# Shaping a nanobody interface against an ArsR/SmtB family transcription factor

This site posed a mixed chemical problem. Leucine, isoleucine and cysteine side chains lay beside glutamates and arginines, so a binder had to cover greasy surface without stranding the nearby charges away from water.

The target was an ArsR/SmtB family transcription factor from Pirellulaceae: MSATTQAKIAKQIASQADVFSALGDPTRLSLLCQLGEGSLYSITQLAEGRPQTRQSIRKHLQILESVRLVTATRRGREQLFQIEPKAIRSAAQSLEAIGRQWEDALGRLKDFVEGSSAK

The starting nanobody was: QVQLQESGGGLVQAGGSLRLSCAASRSGGGIFATNWYRQPPGMQRELVATIFFFGLTVYADSVKGRFTISRDRARNTVYLQMNSLKPEDTGVYYCNAFAIGFPTDRFEDYWGQGTQVTVSS

Backbone model:
């Protein structure tokens, strides 16, 4: 792999830093998991059953929207949110390009398996 | 909080098939990954298969090509289709979900009660 190609990959990862920062919060990741079911969700629906207030959920959704991981559509008096699958795939492709995140994903799977029952 | 209900275990002859189901009730968030584990008699629990919320699936080498993990989003249920079963597949099969929990606001493991699979020769 040429030095020029490695420089391009590093720049791509750096340009994704805000996306990775947005993903690095448990509440935001949980919201993305819920939105990954493929439907349009209101803030009320996303907040249901969570300890966070609707105001807090709105702030998290704004962060996700600012990095284009979700989009909002206004329908009457409600805002409805949905996941942007291309943005998630693009972030995954950037990590796969360096190879290390693929190994980390497998390592995190092992940690999940072993972390609560490890001996 | 996530509650998991397994079903579909039983006694089957070698070469047969079973489909395990894991129905999830959700409270306050999505599931990052759903896993099937098994615990053979006298052995430690081992990972069998995983499905991530974005659709990636991962399998233990011992079950590749024989087992398929899948998800029915409408029923909020994850399946494990087990084909070409062998006596060494015998064990208690557990569903596990990695999902956000309270009050920690951290992703945590949630476990079902397990379902027995017995493969006779």
């Amino acid at each position: 792999m040429s030095a020029t190609t490695q420089a391009k990959i590093a720049k791509q990862i750096a340009s994704q830093a805000d996306v990775f920062s947005a993903l690095g919060d448990p509440t935001r990741l949980s919201l993305l998991c819920q939105l990954g079911e493929g439907s349009l969700y209101s803030i009320t629906q996303l907040a249901e059953g969570r300890p966070q207030t609707r105001q807090s959920i709105r702030k998290h959704l704004q962060i996700l929207e600012s990095v284009r991981l979700v989009t909002a559509t206004r329908r009457g008096r409600e805002q409805l949110f949905q996941i942007e699958p291309k943005a998630i795939r693009s972030a995954a492709q950037s990590l796969e390009a360096i190879g290390r995140q693929w190994e980390d994903a497998l390592g995190r799977l092992k940690d999940f398996v072993e972390g609560s029952s490890a001996k | 909080q996530v509650q998991l209900q397994e079903s579909g275990g039983g006694l089957v002859q070698a070469g047969g098939s079973l489909r395990l189901s894991c129905a999830a009730s959700r409270s306050g968030g999505g599931i990052f990954a759903t896993n099937w584990y098994r615990q053979p008699p006298g052995m430690q629990r081992e990972l069998v298969a995983t499905i991530f919320f974005f659709g990636l699936t991962v399998y233990a080498d011992s079950v590749k090509g024989r087992f398929t993990i899948s998800r029915d989003r409408a029923r909020n249920t994850v399946y494990l289709q087990m084909n070409s079963l062998k006596p060494e597949d015998t064990g208690v099969y557990y569903c596990n979900a990695f999902a956000i929990g309270f009050p920690t606001d951290r992703f945590e493991d949630y476990w079902g009660q397990g379902t027995q699979v017995t493969v006779s020769s």

All structures and outcomes here were computed rather than measured, with each mutation judged by its effect on the predicted interface. Mutations always refer to the binder, and target residues are labelled as such.

## Step 1: G29→A

G29, in CDR1, only grazed target S30, Q34 and R50. Placed in the starting design, G29→A seemed inconsequential for predicted binding. The pose shifted, and A29 made a backbone hydrogen bond to target E37 while binder I100 came off target P26. Gain and loss may have cancelled, and the starting design stayed.

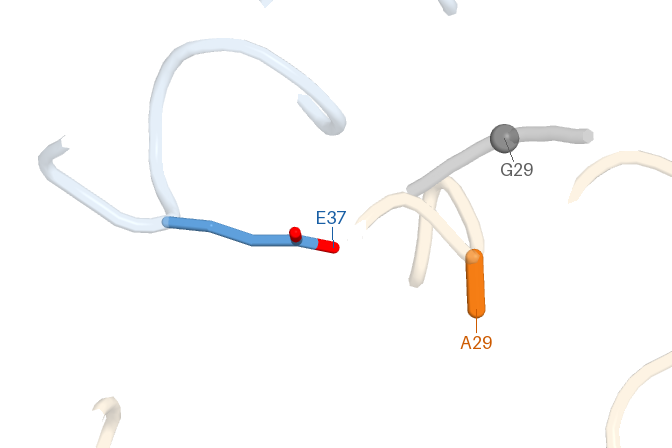
G29→A near target E37, with the old binder laid onto the new pose (old side chain gray, new orange, target residues blue). Only one of the repeated predictions is pictured each time, with dashes for its possible hydrogen bonds; the text follows the consensus of the predictions, so the two can differ.

## Step 2: G28→K/F102→N

G28 in CDR1 brushed target E48, G49 and R50, while F102 in CDR3 rested against target R50 and P51. Predicted status of the pair: affinity diminished versus the starting design. The variant could not be placed reliably. Lysine near an arginine, or the loss of an aromatic ring, could have been responsible.

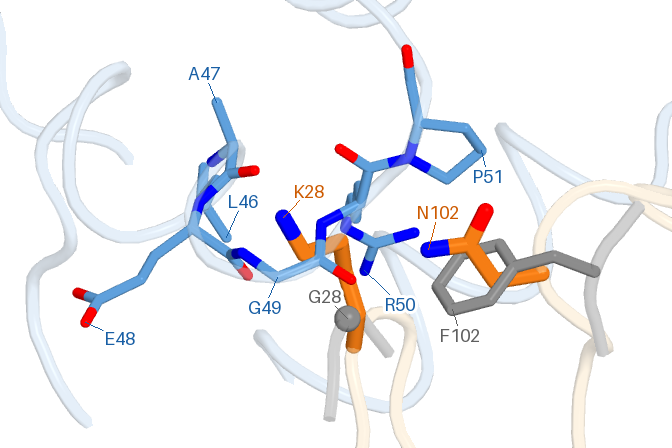
G28→K/F102→N laid onto the earlier pose, near target E48, G49, R50 and P51.

## Step 3: G30→A/F32→L/T104→D

In CDR1, G30 skimmed target S30, C33, Q34 and R50, and F32 covered target L29 and C33. T104 in CDR3 had no consistent partner. The combination was predicted to be unfavorable for binding, and no dependable pose emerged. Leucine may have covered the hydrophobic surface less well, but no mutation was isolated.

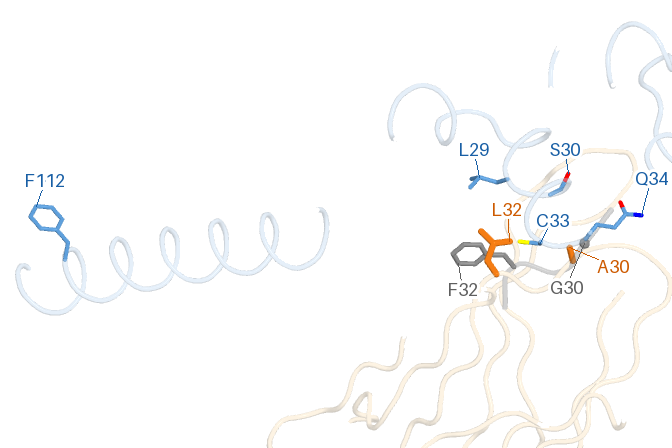
F32→L and G30→A with target L29, S30, C33 and Q34.

## Step 4: N35→M/F102→M/D105→F

N35 in CDR1 made no lasting contact, F102 lay on target R50 and P51, and D105 in CDR3 hydrogen-bonded to target Q52. In summary, the prediction was a setback, with the pose unresolved. A flat ring and a hydrogen-bonding group were removed together, and either might have mattered.

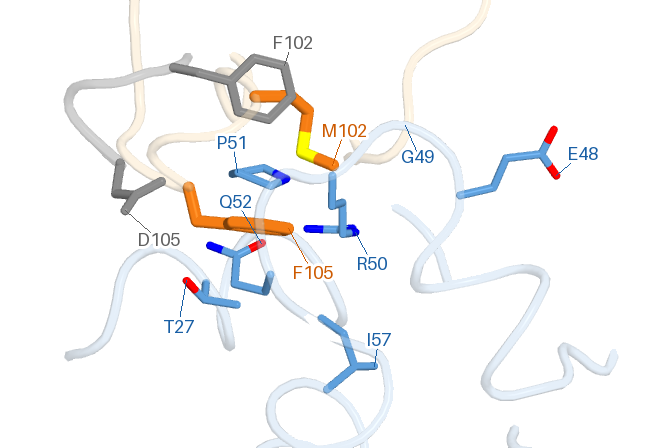
D105→F and F102→M laid onto the earlier pose, near target R50, P51 and Q52.

## Step 5: G30→A/I31→T/G55→A

G30 lightly touched target S30, C33, Q34 and R50, its neighbor I31 grazed target C33, and G55 in CDR2 had no regular partner. When we introduced these mutations, what we saw was tighter predicted binding, making this the best design so far.

In a shifted pose, A30 packed against target S30, C33 and Q34. T31 still grazed target C33, and A55 just reached target R89. Binder F102 traded target P51 for G49, and binder I100 left target P26 and S30. Alanine adds a methyl group and restricts the backbone, so A30 plausibly contributed, although the credit belongs to the trio.

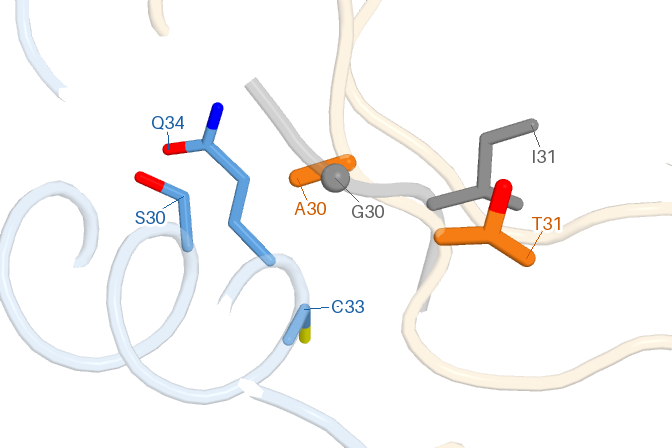
G30→A and I31→T beside target S30, C33 and Q34.

## Step 6: F53→M/F102→Y

F53 in CDR2 now sat among target L29, L32, C33, I83 and I88, and F102 met target Q34, G49 and R50. According to the prediction, this variant bound far worse than the best design so far. Its placement was uncertain. Flexible methionine may have filled the hydrophobic patch poorly, though tyrosine could have shared the blame.

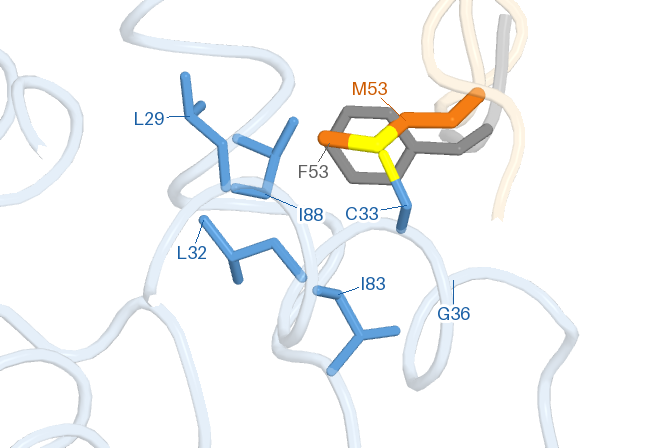
F53→M among target L29, L32, C33, I83 and I88.

## Step 7: F53→L/L56→F/F107→Y

F53 occupied that same patch, L56 in CDR2 brushed target R89, and F107 in CDR3 lay against target L29, S30 and C33. Placed in the best design so far, the trio seemed strongly unfavorable to predicted binding. No trustworthy pose resulted. Altering two rings that shared target L29 and C33 may have disrupted the central packing.

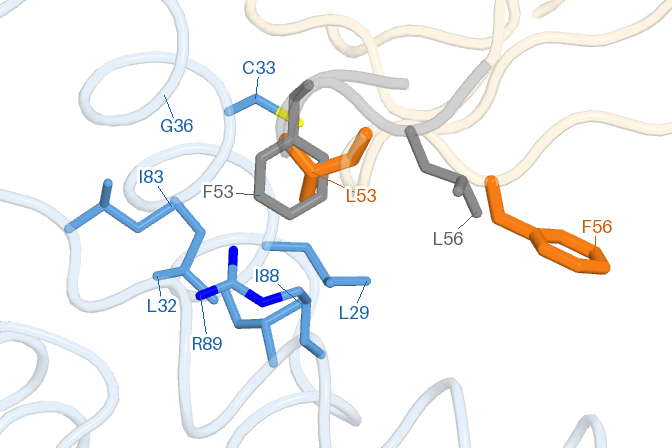
F53→L and L56→F with target L32, C33, I83, I88 and R89.

## Step 8: F102→Y

F102 leaned on target Q34, G49 and R50, and this mutation added only a hydroxyl. Its predicted status was diminished affinity versus the best design so far. Y102 hydrogen-bonded to target R50 and packed against R50 and P51, but no longer against target Q34 or G49. The new bond apparently did not repay the rearranged packing, perhaps because water competes well for exposed polar groups.

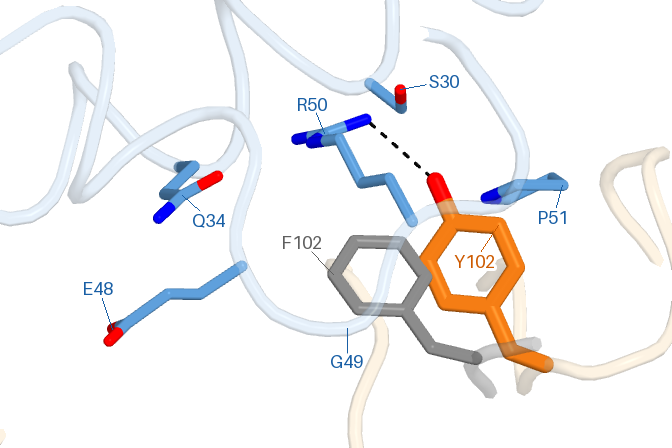
F102→Y with target Q34, G49, R50 and P51.

## Step 9: F53→H

The ring of F53 contacted target L29, L32, C33, I83 and I88. F53→H was computed to be highly unfavorable for binding, and the pose became unreliable. Here position 53 was tested alone. Histidine is aromatic but smaller and more polar, which suggests that a ring by itself was not enough for this greasy patch.

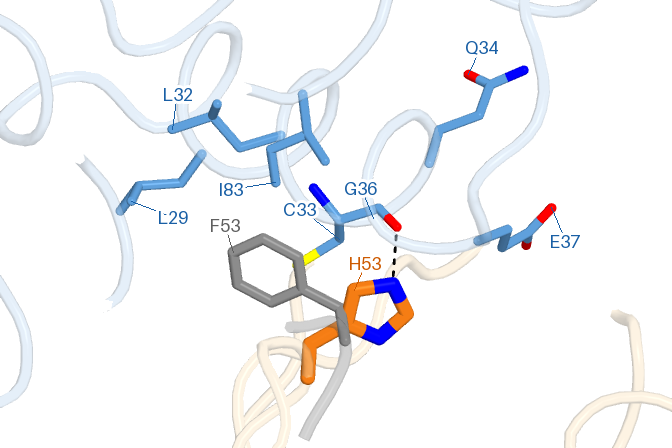
F53→H near target L29, L32, C33 and I83.

## Step 10: L56→V/P103→L/F107→L

L56 grazed target R89, P103 in CDR3 skimmed target G49 and P51, and F107 covered target L29, S30 and C33. The predicted result amounted to a setback.

The pose moved, leaving only light contacts: V56 with target A92, L103 with target G49 and P51, and L107 with target V113. Binder I100 gained target L29 and S30, and binder D105 gained target P26, but F53 lost target I83 and I88. Possibly F107 had helped hold the orientation that seated F53.

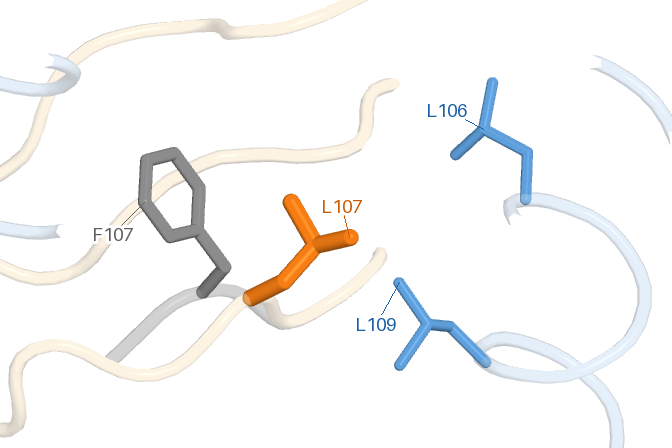
F107→L near target L106 and L109, with the old binder laid onto the new pose.

## Step 11: F53→R

Arginine replaced the phenylalanine nestled against target L29, L32, C33, I83 and I88. The prediction had this variant binding far worse than the best design so far, with no credible pose. These nonpolar neighbors probably offered nothing to compensate for stripping water from a charged group.

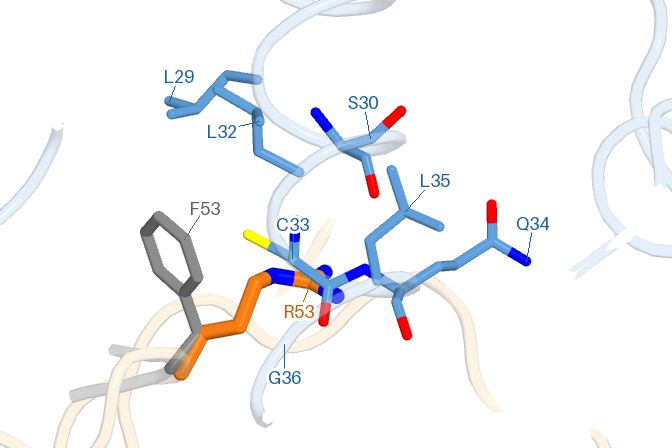
F53→R laid onto the earlier pose, near target L29, L32 and C33.

## Step 12: F53→L/F102→Y/P103→G

F53 filled the hydrophobic patch, F102 met target Q34, G49 and R50, and P103 brushed target G49 and P51. Together, the mutations appeared very unfavorable to modelled binding. The complex was poorly defined. F102→Y alone had cost less, so the smaller leucine, the more flexible glycine or both likely added to the loss.

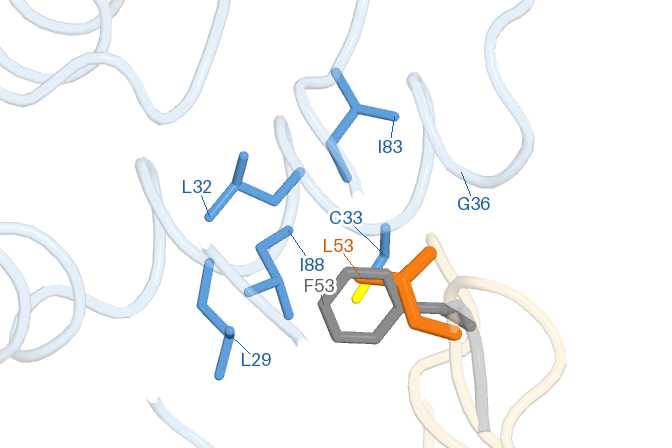
F53→L laid onto the earlier pose, among target L29, L32, C33, I83 and I88.

## Step 13: L56→E

L56 made only glancing contact with target R89. Status of L56→E: predicted affinity fell far below that of the best design so far. A salt bridge to the arginine might have looked attractive, but no reliable pose formed. Leucine's sparse contacts did not explain a loss this large.

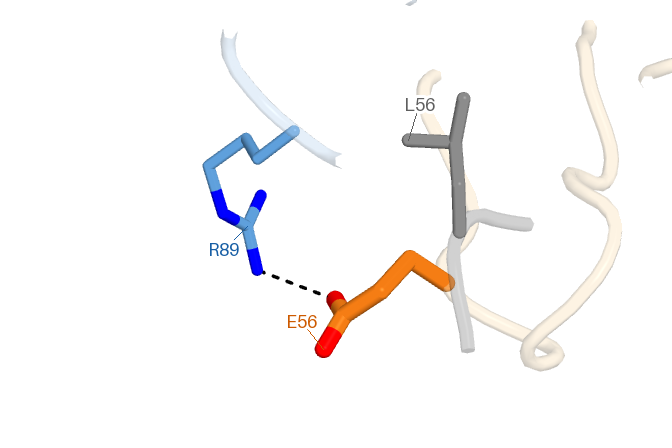
L56→E beside target R89.

## Step 14: P103→R

P103 sat at the fringe, just reaching target G49 and P51. P103→R was predicted to be favorable for binding and was carried forward.

R103 touched the same residues just as lightly. Elsewhere, binder I100 gained target S30 and binder D105 gained target P26, while binder A30 and F107 lost target S30 and F102 lost target G49. Removing proline's backbone constraint may have let CDR3 resettle, since arginine's own contacts explained little.

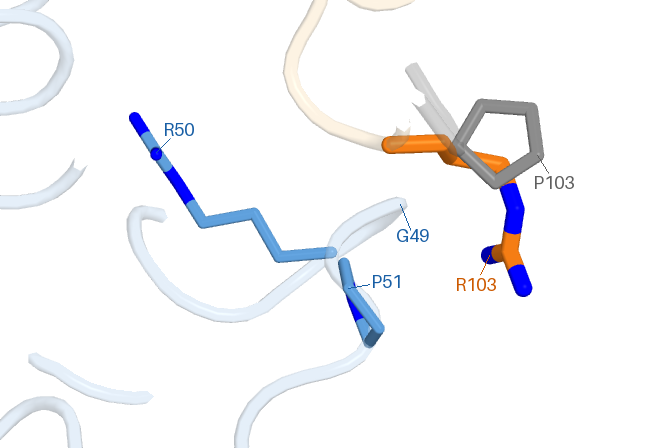
P103→R near target G49, R50 and P51.

## Step 15: F53→L/F102→W

F53 still held target L29, L32, C33, I83 and I88, and F102 lay against target Q34 and R50. According to the prediction, the pair bound far worse than the step 14 design. No pose was convincing. Leucine may have been too small or tryptophan too bulky, but the effects could not be separated.

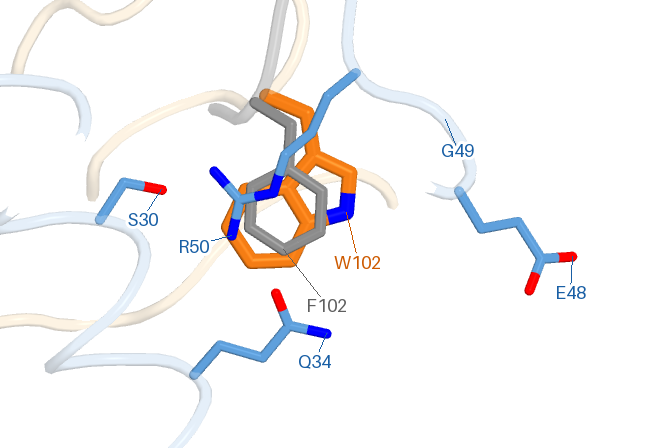
F102→W with target Q34, G49 and R50.

## Step 16: F53→P/L56→Y/D105→G

F53 sat in its patch, L56 now lacked a steady partner, and D105 packed against target P26 and hydrogen-bonded to target T27. The computed verdict was a large setback, with no settled pose. Proline both removes the aromatic ring and constrains the backbone, making it a likely but unproven culprit.

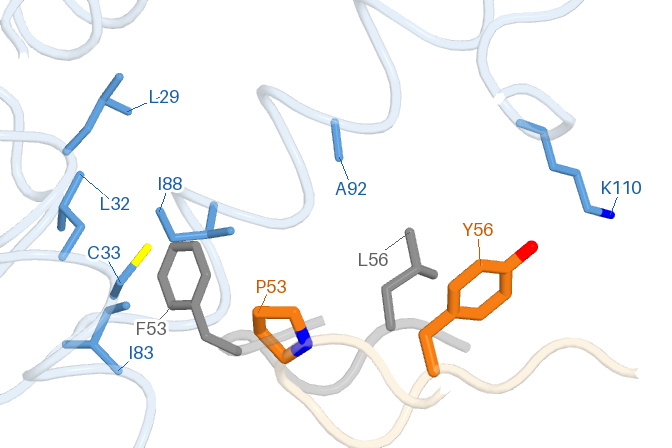
F53→P and L56→Y with target L32, C33, I83, I88 and A92.

## Step 17: G29→A/D105→S

G29 now grazed target E37, while D105 engaged target P26 and T27. On introducing both mutations, we saw tighter predicted binding, and both were kept.

A29 still only grazed target E37, and S105 brushed target P26 without the hydrogen bond to T27, so the contacts did not explain the gain. G29→A had been neutral in step 1, but in a different background, so serine could not take sole credit.

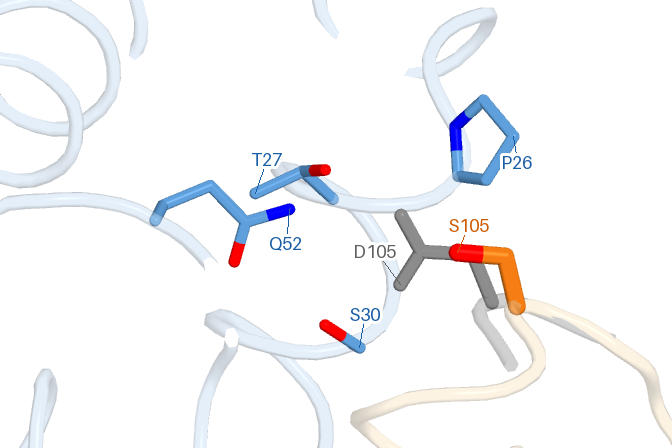
D105→S near target P26, T27, S30 and Q52.

## What this target wants from a binder

The best design overall came from step 17 and carried G29→A/G30→A/I31→T/G55→A/P103→R/D105→S: QVQLQESGGGLVQAGGSLRLSCAASRSGAATFATNWYRQPPGMQRELVATIFFFALTVYADSVKGRFTISRDRARNTVYLQMNSLKPEDTGVYYCNAFAIGFRTSRFEDYWGQGTQVTVSS

It was predicted to bind far better than the start, with moderate confidence in the modelled interface.

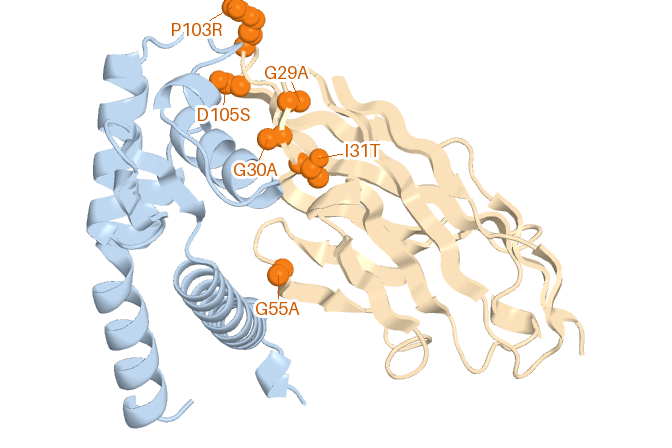
The final complex, with the target pale blue, the binder pale orange and side chains that differ from the start as orange spheres.

The predictions favored a hydrophobic center built from phenylalanines. Binder F53 covered target L32, C33, I83 and I88, supported by F32 on target L29 and C33, F107 on target L29, and the untested F54 on target I88, R89 and A92. Alongside, F102 met target Q34 and R50, and I100 met target P26 and S30.

Polar contacts lined the edge: binder R26 formed a salt bridge with target E37, T31 made a backbone hydrogen bond to that residue, and R73 bonded to the backbone of target G36. The predictions also favored arginine over proline at 103 and, in combinations, small side chains at 29, 30, 55 and 105, with A30 against target C33 and Q34.

They argued most clearly against histidine or arginine at 53, glutamate at 56 and tyrosine at 102. Every variant that replaced F32, F53, F102 or F107 was predicted to bind worse, although F32 and F107 were never changed alone. The favored approach was to keep those rings and adjust the loop residues around them.